The target is the Activator of Hsp90 ATPase homologue 1/2-like C-terminal domain-containing protein from Bacillaceae.

Target sequence: MSESNVVQEIKKQATFHAPIEKVWKAVATSDGIAEWFMPNDFKSVEGHQFFIKSQFETSKCEVLTINEPKELSFTWGEFGWIVTFYLEEKEGKTEFTMVHSGWGIPDETIPGTSRTYQTTRNIMDNGWARLVDVSLRKVVERK

Starting minibinder: MTREEVLKKIYKYIDKKLKKKPENYDYYRELLSKKIESYSDSDLKEMLEMFEVGFPLELVIKVFD

Here is the predicted structure of the unmutated complex.
Amino acid sequence: MSESNVVQEIKKQATFHAPIEKVWKAVATSDGIAEWFMPNDFKSVEGHQFFIKSQFETSKCEVLTINEPKELSFTWGEFGWIVTFYLEEKEGKTEFTMVHSGWGIPDETIPGTSRTYQTTRNIMDNGWARLVDVSLRKVVERK
Amino acid sequence: MTREEVLKKIYKYIDKKLKKKPENYDYYRELLSKKIESYSDSDLKEMLEMFEVGFPLELVIKVFD
Repeated sequence: MSESNVVQEIKKQATFHAPIEKVWKAVATSDGIAEWFMPNDFKSVEGHQFFIKSQFETSKCEVLTINEPKELSFTWGEFGWIVTFYLEEKEGKTEFTMVHSGWGIPDETIPGTSRTYQTTRNIMDNGWARLVDVSLRKVVERK
Repeated sequence: MTREEVLKKIYKYIDKKLKKKPENYDYYRELLSKKIESYSDSDLKEMLEMFEVGFPLELVIKVFD
């Protein structure tokens, strides 16, 4: 069935050579998230509103789901974007999944930008691959 | 697009962001240019694309760090 009228979500999976508690700390604490992603004032509380912010830029977010140590989700920005992390421990390693959902119609321009949902999704897909496989991996597999 | 043209566009984005916080401009500009000049042509194209869709400066640098 190919009649989906929205851009397909981004999904990135990785096996980390680290225990689930270490991976959870990296993705579900303010200090952890800041190390591989962005400075922020995240708190692990459903409904908590926070900002992903740096010296130069700010994005508004809200925590949607906390199911420690297995699942975290939050909104990113005001476009409807949702980022979800799933963790599962297997044989002393962590199976990690990131899902970035909330995309719009492929050819429509994202509000406040000059680019379509499809173009933005394709570029962010590459960016998420590097964030998960390089940046997050460095943090969680560090001794 | 040539490597030089890609670099010129990347620096335009970087300089636009750095001018918002000018107190450390020269330091950050020097540091980033040394890193960026060492990247492959394909990495530079990907970096430019990330800037063009609005990825934050620190995030783009972190991805390639």

All structures and binding effects described here were predicted by computation, and none was measured.

## Candidate 1: E46F

Glu46, in the binder's third helix, lay against the target's Arg130 and formed a salt bridge with it. With phenylalanine there, the design ranked better and became the baseline. Phe46 kept the contact with Arg130 and also reached the target's Asn126. An aromatic ring can cover an arginine side chain, which may have outweighed the lost charge pair.

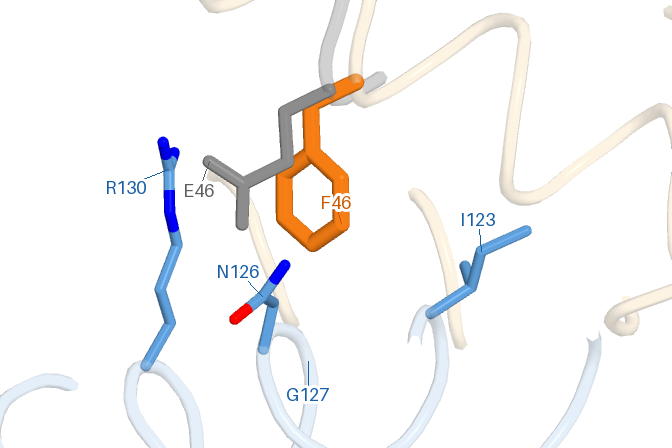
E46F near target Ile123, Asn126, Gly127 and Arg130, with the old side chain gray, the new one orange and target residues blue. Each close-up shows one of several predicted models, with close polar atoms joined by dashes; the text counts only contacts that most of the models share.

## Candidate 2: M50L

The binder's Met50, also in helix 3, only grazed target Ile123. Swapping it for leucine left the ranking about the same, and the baseline stood. Leu50 brushed target Ile123 and Gly127, so one marginal hydrophobic contact had apparently replaced another.

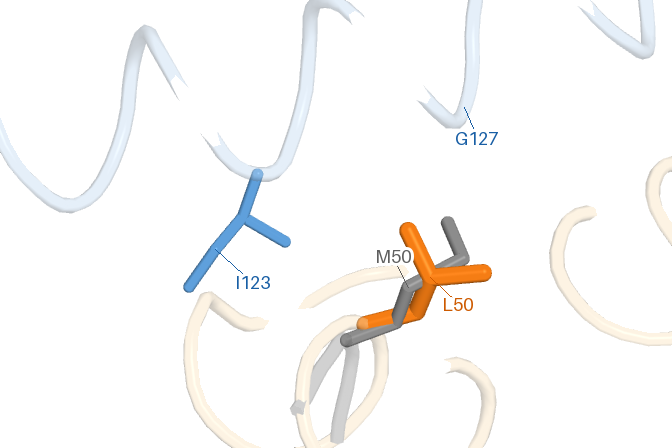
M50L beside target Ile123 and Gly127.

## Candidate 3: V63I

In binder helix 4, Val63 rested against target Gly127, Arg130 and Leu131. The isoleucine version ranked level with the baseline and was not adopted. It met the same residues, and its extra carbon brought no evident advantage.

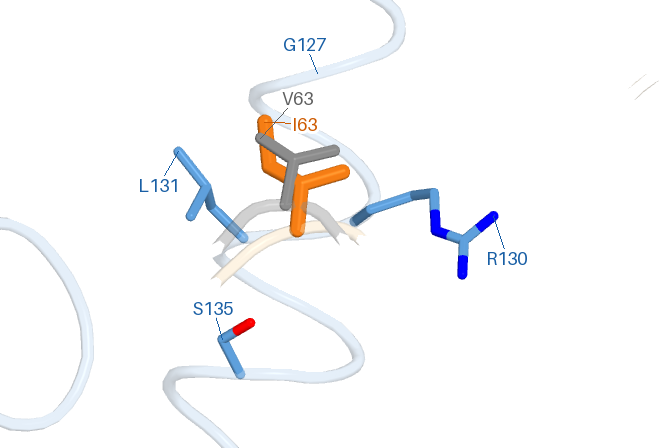
V63I among target Gly127, Arg130, Leu131 and Ser135.

## Candidate 4: Y28F

Tyr28, in binder helix 2, leaned on target Gln55 and hydrogen-bonded to it. Removing its hydroxyl made little difference to the ranking, so tyrosine stayed. Phe28 lost the bond and only skimmed Gln55, which suggested that this interaction contributed little.

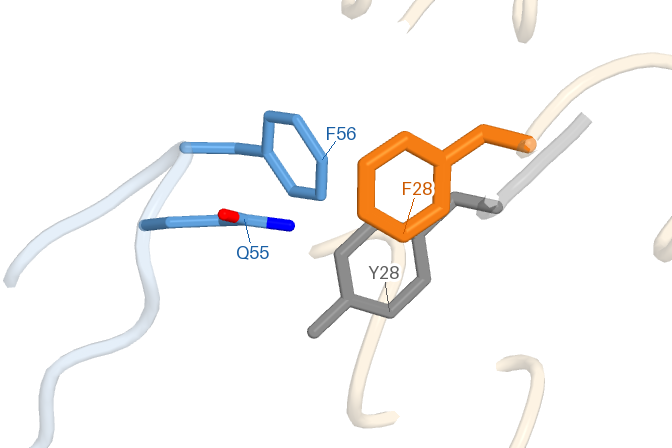
Y28F next to target Gln55 and Phe56.

## Candidate 5: F55M

Phe55, in the loop between binder helices 3 and 4, contacted target Met124. Methionine was predicted to bind more tightly, and the swap was carried forward. Met55 had the same partner, while binder Glu58 lost touch with target Met38. The contacts did not explain the gain, though a flexible chain may have fitted better than a rigid ring.

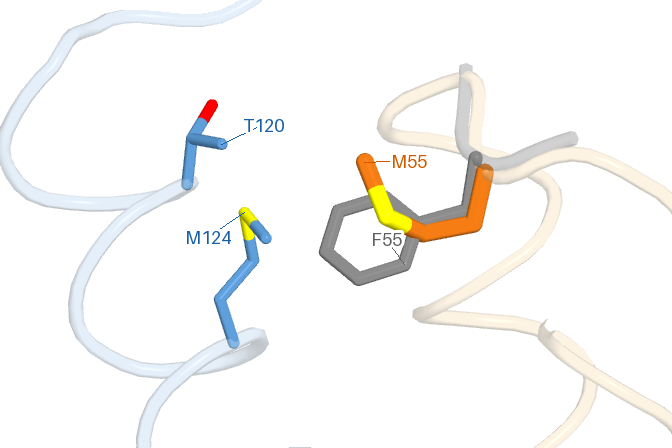
F55M near target Thr120 and Met124.

## Candidate 6: V63F

Phenylalanine replaced the binder's Val63, which sat against target Gly127, Arg130 and Leu131. This candidate ranked far worse and was discarded. No reliable binding arrangement emerged. A helix surface at a glycine allows close approach, and the ring was probably too bulky for so snug a fit.

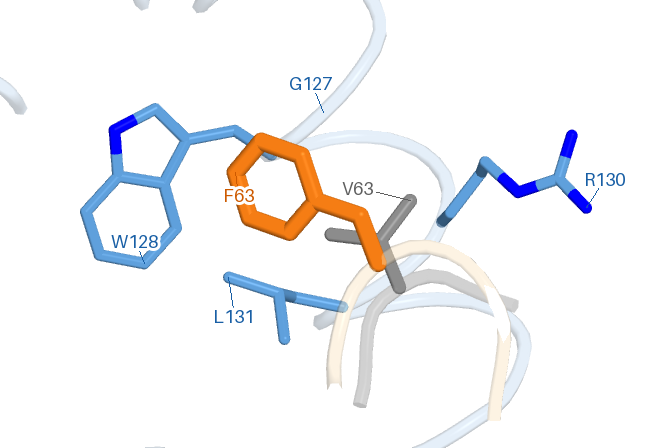
V63F with target Gly127, Trp128, Arg130 and Leu131.

## Candidate 7: I36L, K62R, V63I

The binder's Ile36, in helix 2, had no consistent target partner, and Val63 occupied its patch at target Gly127. Lys62, in helix 4, touched target Trp36 and hydrogen-bonded to the Glu35 backbone and, through a backbone bond, to Ser135. Together the swaps were predicted to bind much more weakly, and none was kept. Yet Arg62 added a bond to the target's Ala34 backbone, Ile63 held valine's contacts, and binder Leu36 stayed off the interface. These contacts left the drop unexplained.

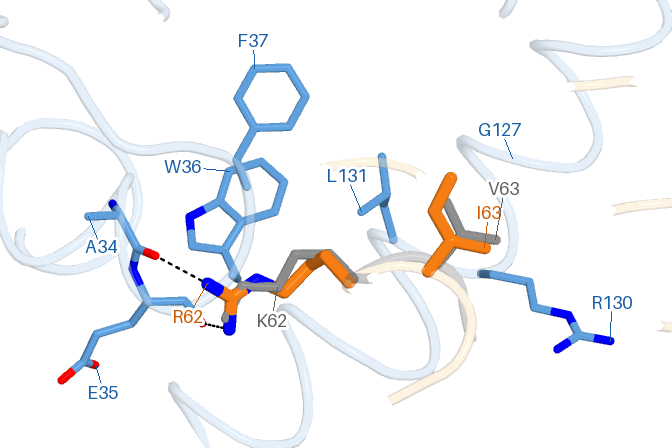
K62R and V63I with target Ala34, Glu35, Trp36, Phe37, Gly127, Arg130 and Leu131.

## Candidate 8: K17V

In this baseline, Lys17 of binder helix 1 made only glancing contact with target Phe56. Valine produced no clear change in rank and was set aside. It settled more fully against Phe56, but that nonpolar contact seemed to be worth no more than the lysine it replaced.

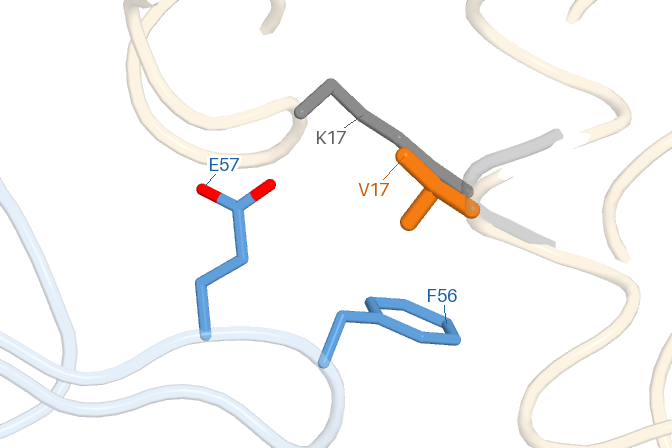
K17V beside target Phe56 and Glu57.

## Candidate 9: N24Q, E49M, M55Y

The binder's loop residue Asn24 had no lasting target contact, Glu49 in helix 3 lay on target Ile123, and Met55 met target Met124. The combination ranked far worse, leaving the baseline in place. It could not be placed confidently on the target. A rigid, hydroxyl-bearing tyrosine may have suited position 55 poorly, but the swaps were not separated.

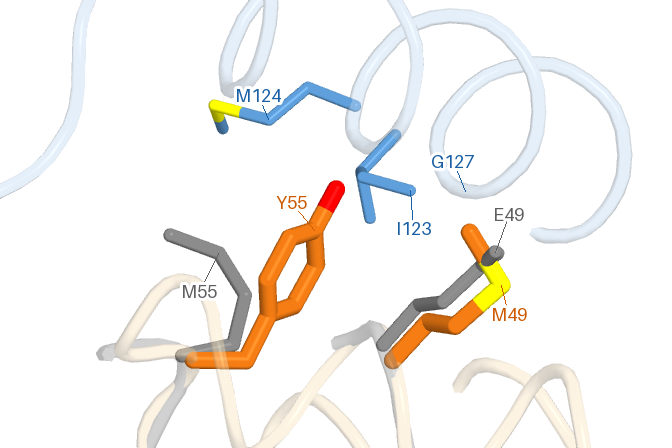
M55Y and E49M near target Ile123, Met124 and Gly127.

## Candidate 10: K21V, K62R

Lys21, in the loop after binder helix 1, touched target Gln55, while binder Lys62 engaged target Glu35, Trp36 and Ser135. The pair ranked better and formed the new baseline. Val21 contacted both Gln55 and Phe56 of the target. Arg62 preserved lysine's interactions, added a hydrogen bond to the target's Ala34 backbone, and reached its Phe37 and Leu131. Binder Tyr28 and Leu57 also gained contacts with the target's Gln55–Glu57 loop. Arginine can donate to several backbone carbonyls at once, and valine suits an aromatic neighbor, so either swap could have helped.

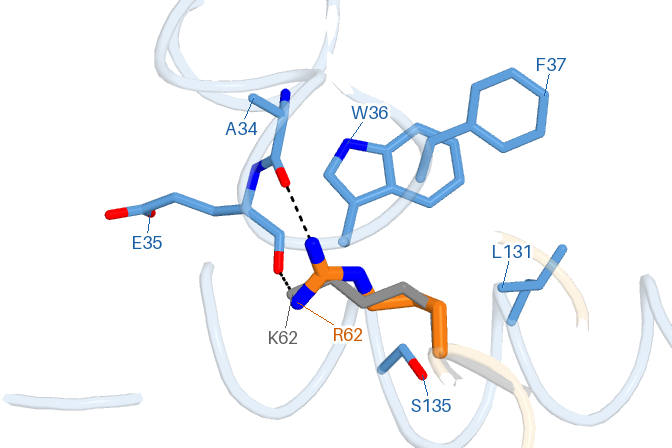
K62R among target Ala34, Glu35, Trp36, Phe37, Leu131 and Ser135.

## Candidate 11: G54D, V63I, F64I

The binder's loop residue Gly54 had no regular target partner. In helix 4, Val63 touched target Gly127, Arg130 and Leu131, and Phe64 lay against Arg130. Predicted binding was weaker with these swaps, and they were dropped. Asp54 just reached target Thr113, Ile63 kept valine's partners, and Ile64 made only faint contact with Arg130. Losing glycine's backbone freedom may have strained the loop, although that swap was not tested alone.

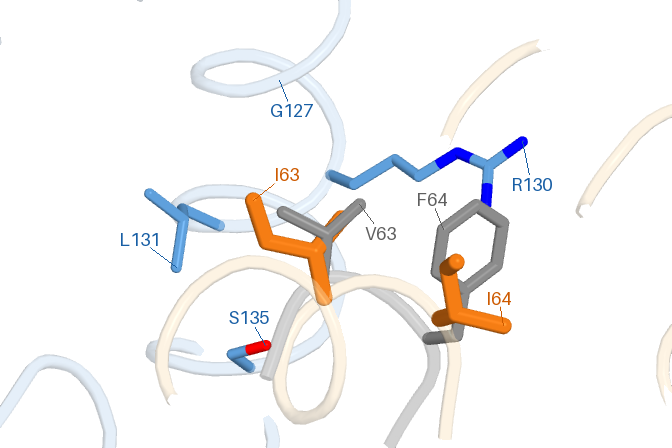
V63I and F64I near target Gly127, Arg130, Leu131 and Ser135.

## Candidate 12: V21F

The binder's Val21 nestled against target Gln55 and Phe56. Phenylalanine ranked worse, so valine remained. The ring found no additional partner, suggesting that it added bulk where a compact side chain already sufficed.

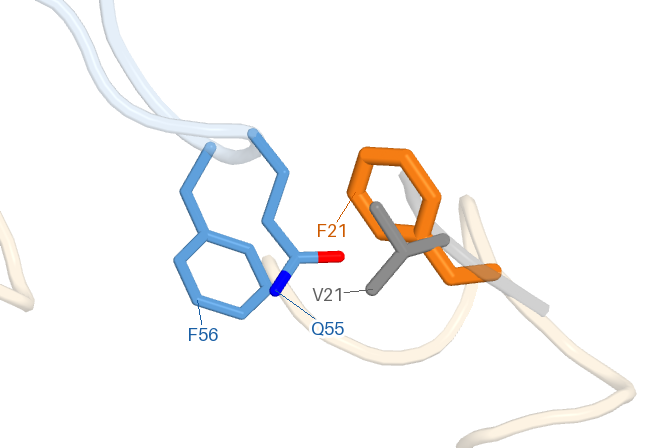
V21F beside target Gln55 and Phe56.

## Candidate 13: E52K, L57E, R62K

Glu52, in binder helix 3, made a backbone hydrogen bond to target Arg115. Leu57, in helix 4, rested on target Phe56 and made a backbone bond to target Glu57, and binder Arg62 engaged the target's Ala34–Phe37 stretch, Leu131 and Ser135. The candidate was predicted to bind far more weakly and went no further. Lys52 kept its backbone bond, but Lys62 lost Ala34 and Leu131. The binder's new Glu57 still touched Phe56 and bonded to target Ser54 instead of target Glu57. Like charges now lay near both Arg115 and the target's Glu57, a plausible cost that could not be separated from the loss of arginine.

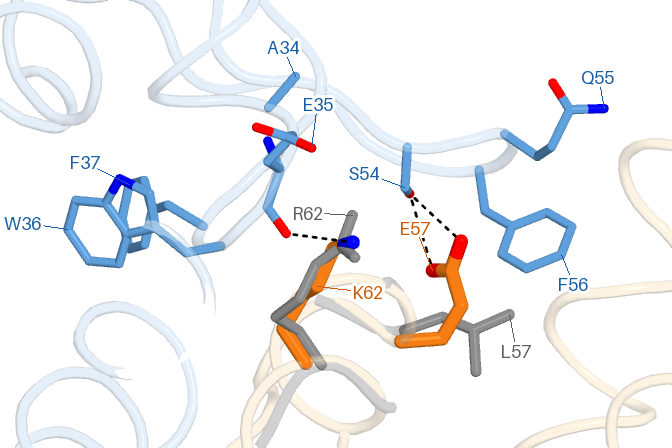
R62K and L57E with target Ala34 to Phe37 and Ser54 to Phe56.

## Candidate 14: V63I

The binder's Val63, still against target Gly127, Arg130 and Leu131, was again swapped alone for isoleucine. On this baseline the swap ranked worse and was not retained. Its partners were unchanged, though binder Glu58 lost contact with target Met38. Since the same swap had been neutral earlier, its effect appeared to depend on the surrounding sequence.

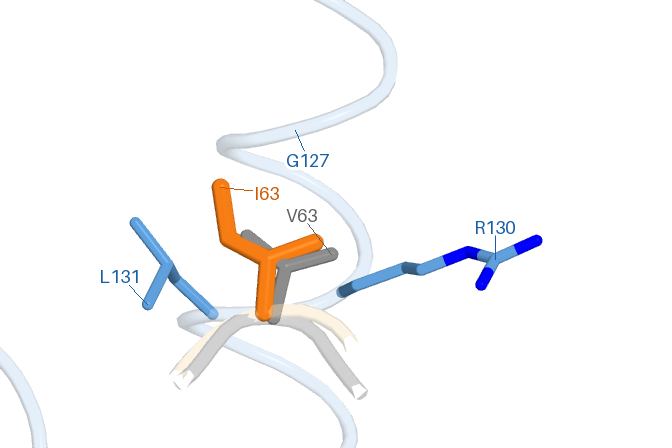
V63I against target Gly127, Arg130 and Leu131.

## Candidate 15: D43S, E49R, V53R

Along binder helix 3, Asp43 formed a salt bridge with target Arg130, Glu49 touched target Ile123, and Val53 fitted against target Arg115, Thr120 and Ile123. The result ranked far below the baseline and was rejected. The prediction gave no dependable bound structure. Removing two acids and adding two arginines probably clashed with a target surface that carried arginines of its own.

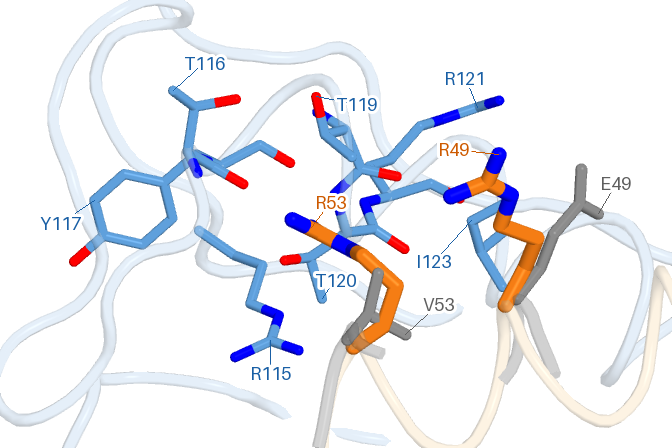
V53R and E49R, laid onto the baseline's pose, near target Arg115, Thr120, Arg121 and Ile123.

## Candidate 16: Y13H

Tyr13, in binder helix 1, lightly brushed target Arg115. With histidine the ranking was essentially unchanged, as was the baseline. His13 made no persistent contact, so the position seemed peripheral.

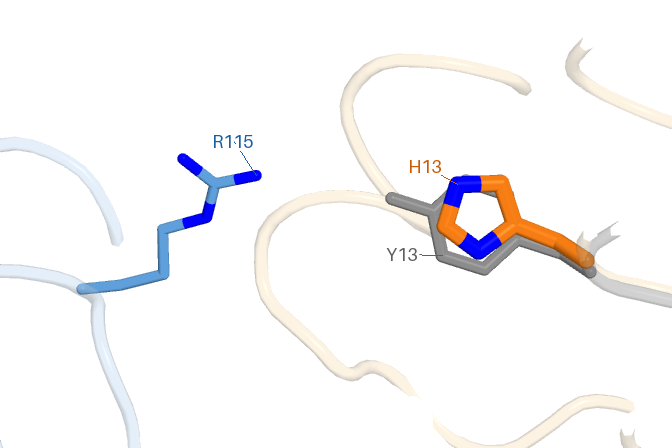
Y13H near target Arg115.

## Candidate 17: K17L, D65F

Here the binder's Lys17 lay against target Glu57 in a salt bridge, and the terminal Asp65 grazed target Val134 and Lys138. The double swap ranked far worse and was not kept. No trustworthy complex was obtained. Both swaps removed a charge near an opposite one, but valine had been tolerated at position 17 on an earlier baseline, so the lost salt bridge was an uncertain explanation.

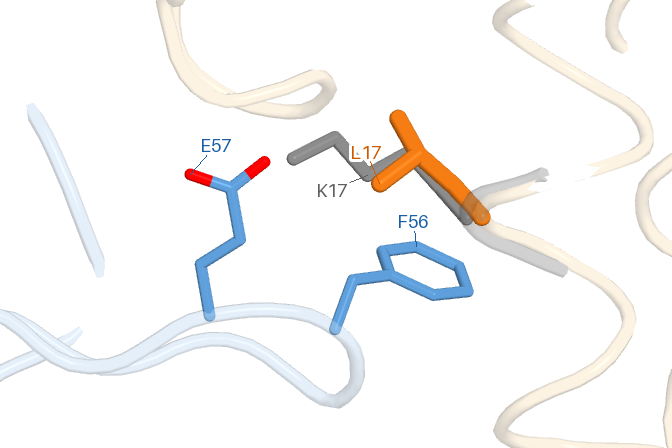
K17L beside target Phe56 and Glu57.

## Candidate 18: K17T, V53F, L57M

The binder's Lys17 paired with target Glu57, Val53 touched target Arg115, Thr120 and Ile123, and Leu57 met target Phe56 and Glu57. Much weaker binding was predicted for the trio, and the baseline held. Thr17 traded the salt bridge for contact with Phe56, Met57 lost the backbone bond to Glu57, and Phe53 kept valine's partners. The lost polar interactions or crowding at position 53 could each have contributed.

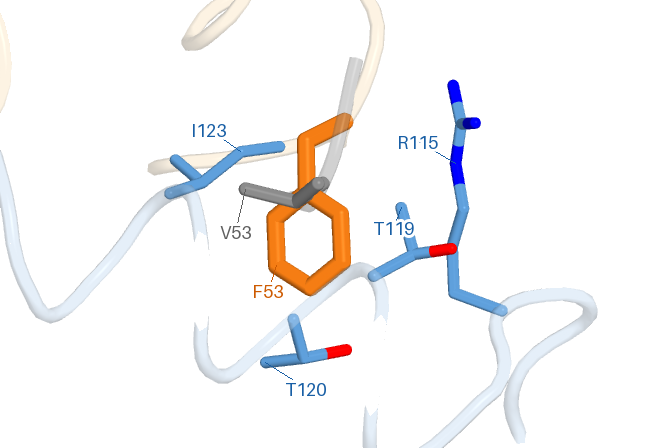
V53F among target Arg115, Thr119, Thr120 and Ile123.

## Candidate 19: M50L, V63I, F64I

The binder's Met50 lay on target Ile123, Val63 on target Gly127, Arg130 and Leu131, and Phe64 on Arg130. This combination ranked better and replaced the baseline. Leu50 and Ile63 kept their predecessors' partners, while Ile64 only skimmed Arg130. Elsewhere, binder Met55 reached target Trp81, and binder Arg62 gained a hydrogen bond to the target's Trp36 backbone. M50L alone had been neutral and V63I neutral or unfavorable, so the swaps may have acted together to reseat helices 3 and 4.

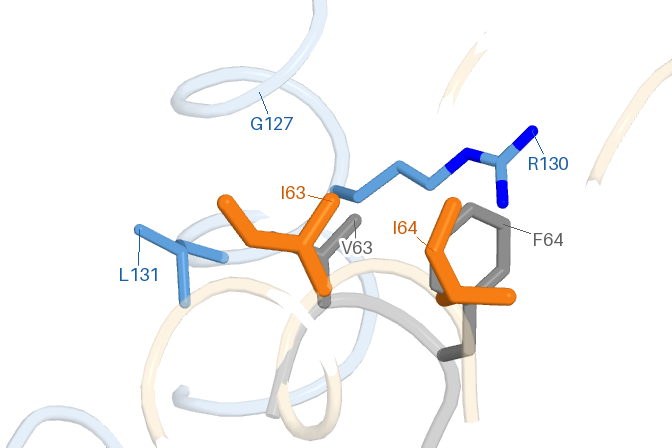
V63I and F64I beside target Gly127, Arg130 and Leu131.

## The resulting design

Candidate 19 was the best overall, carrying K21V, E46F, M50L, F55M, K62R, V63I and F64I. It ranked far better than the starting design, and its interface was predicted with confidence.

Final sequence: MTREEVLKKIYKYIDKKLKKVPENYDYYRELLSKKIESYSDSDLKFMLELFEVGMPLELVIRIID

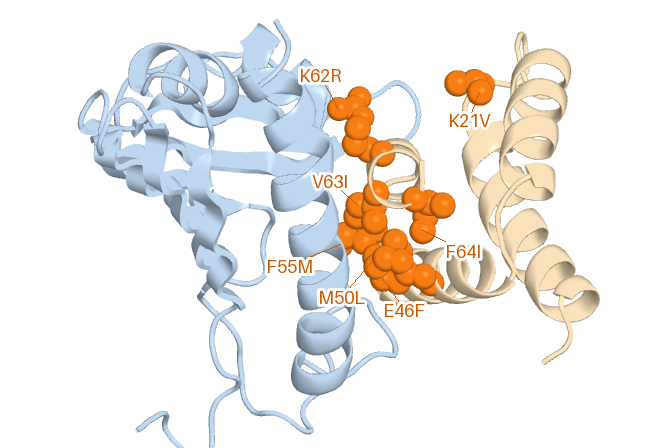
The whole final complex, with the target pale blue, the binder pale orange and side chains that differ from the start as orange spheres.

## What the predictions favored

Along the target helix from Thr120 to Leu131, the predictions favored an aromatic residue at binder position 46, against Asn126 and Arg130, and modest aliphatic residues at positions 50, 53 and 63. Isoleucine at 63 improved the ranking only alongside M50L and F64I. Flexible methionine was preferred at binder position 55, where it met target Trp76, Trp81 and Met124, and binder Leu59, never swapped, covered the neighboring hydrophobic surface.

At the target's Ser54–Glu57 loop, the favored design placed a small hydrophobic residue at binder position 21, with binder Leu18, Tyr28 and Leu57 also gathered around target Phe56. It had arginine at binder position 62, donating hydrogen bonds to the target backbone from Ala34 to Trp36, although that swap was never isolated. It also kept complementary charges, with binder Lys17, Asp43 and Glu52 facing target Glu57, Arg130 and Arg115, respectively.

The clearest things to avoid were large rings at binder positions 21 and 63. Combinations that put positive charge along helix 3, bulk at position 53 or an acid at position 54 or 57 were also disfavored, though those predictions could not single out one swap.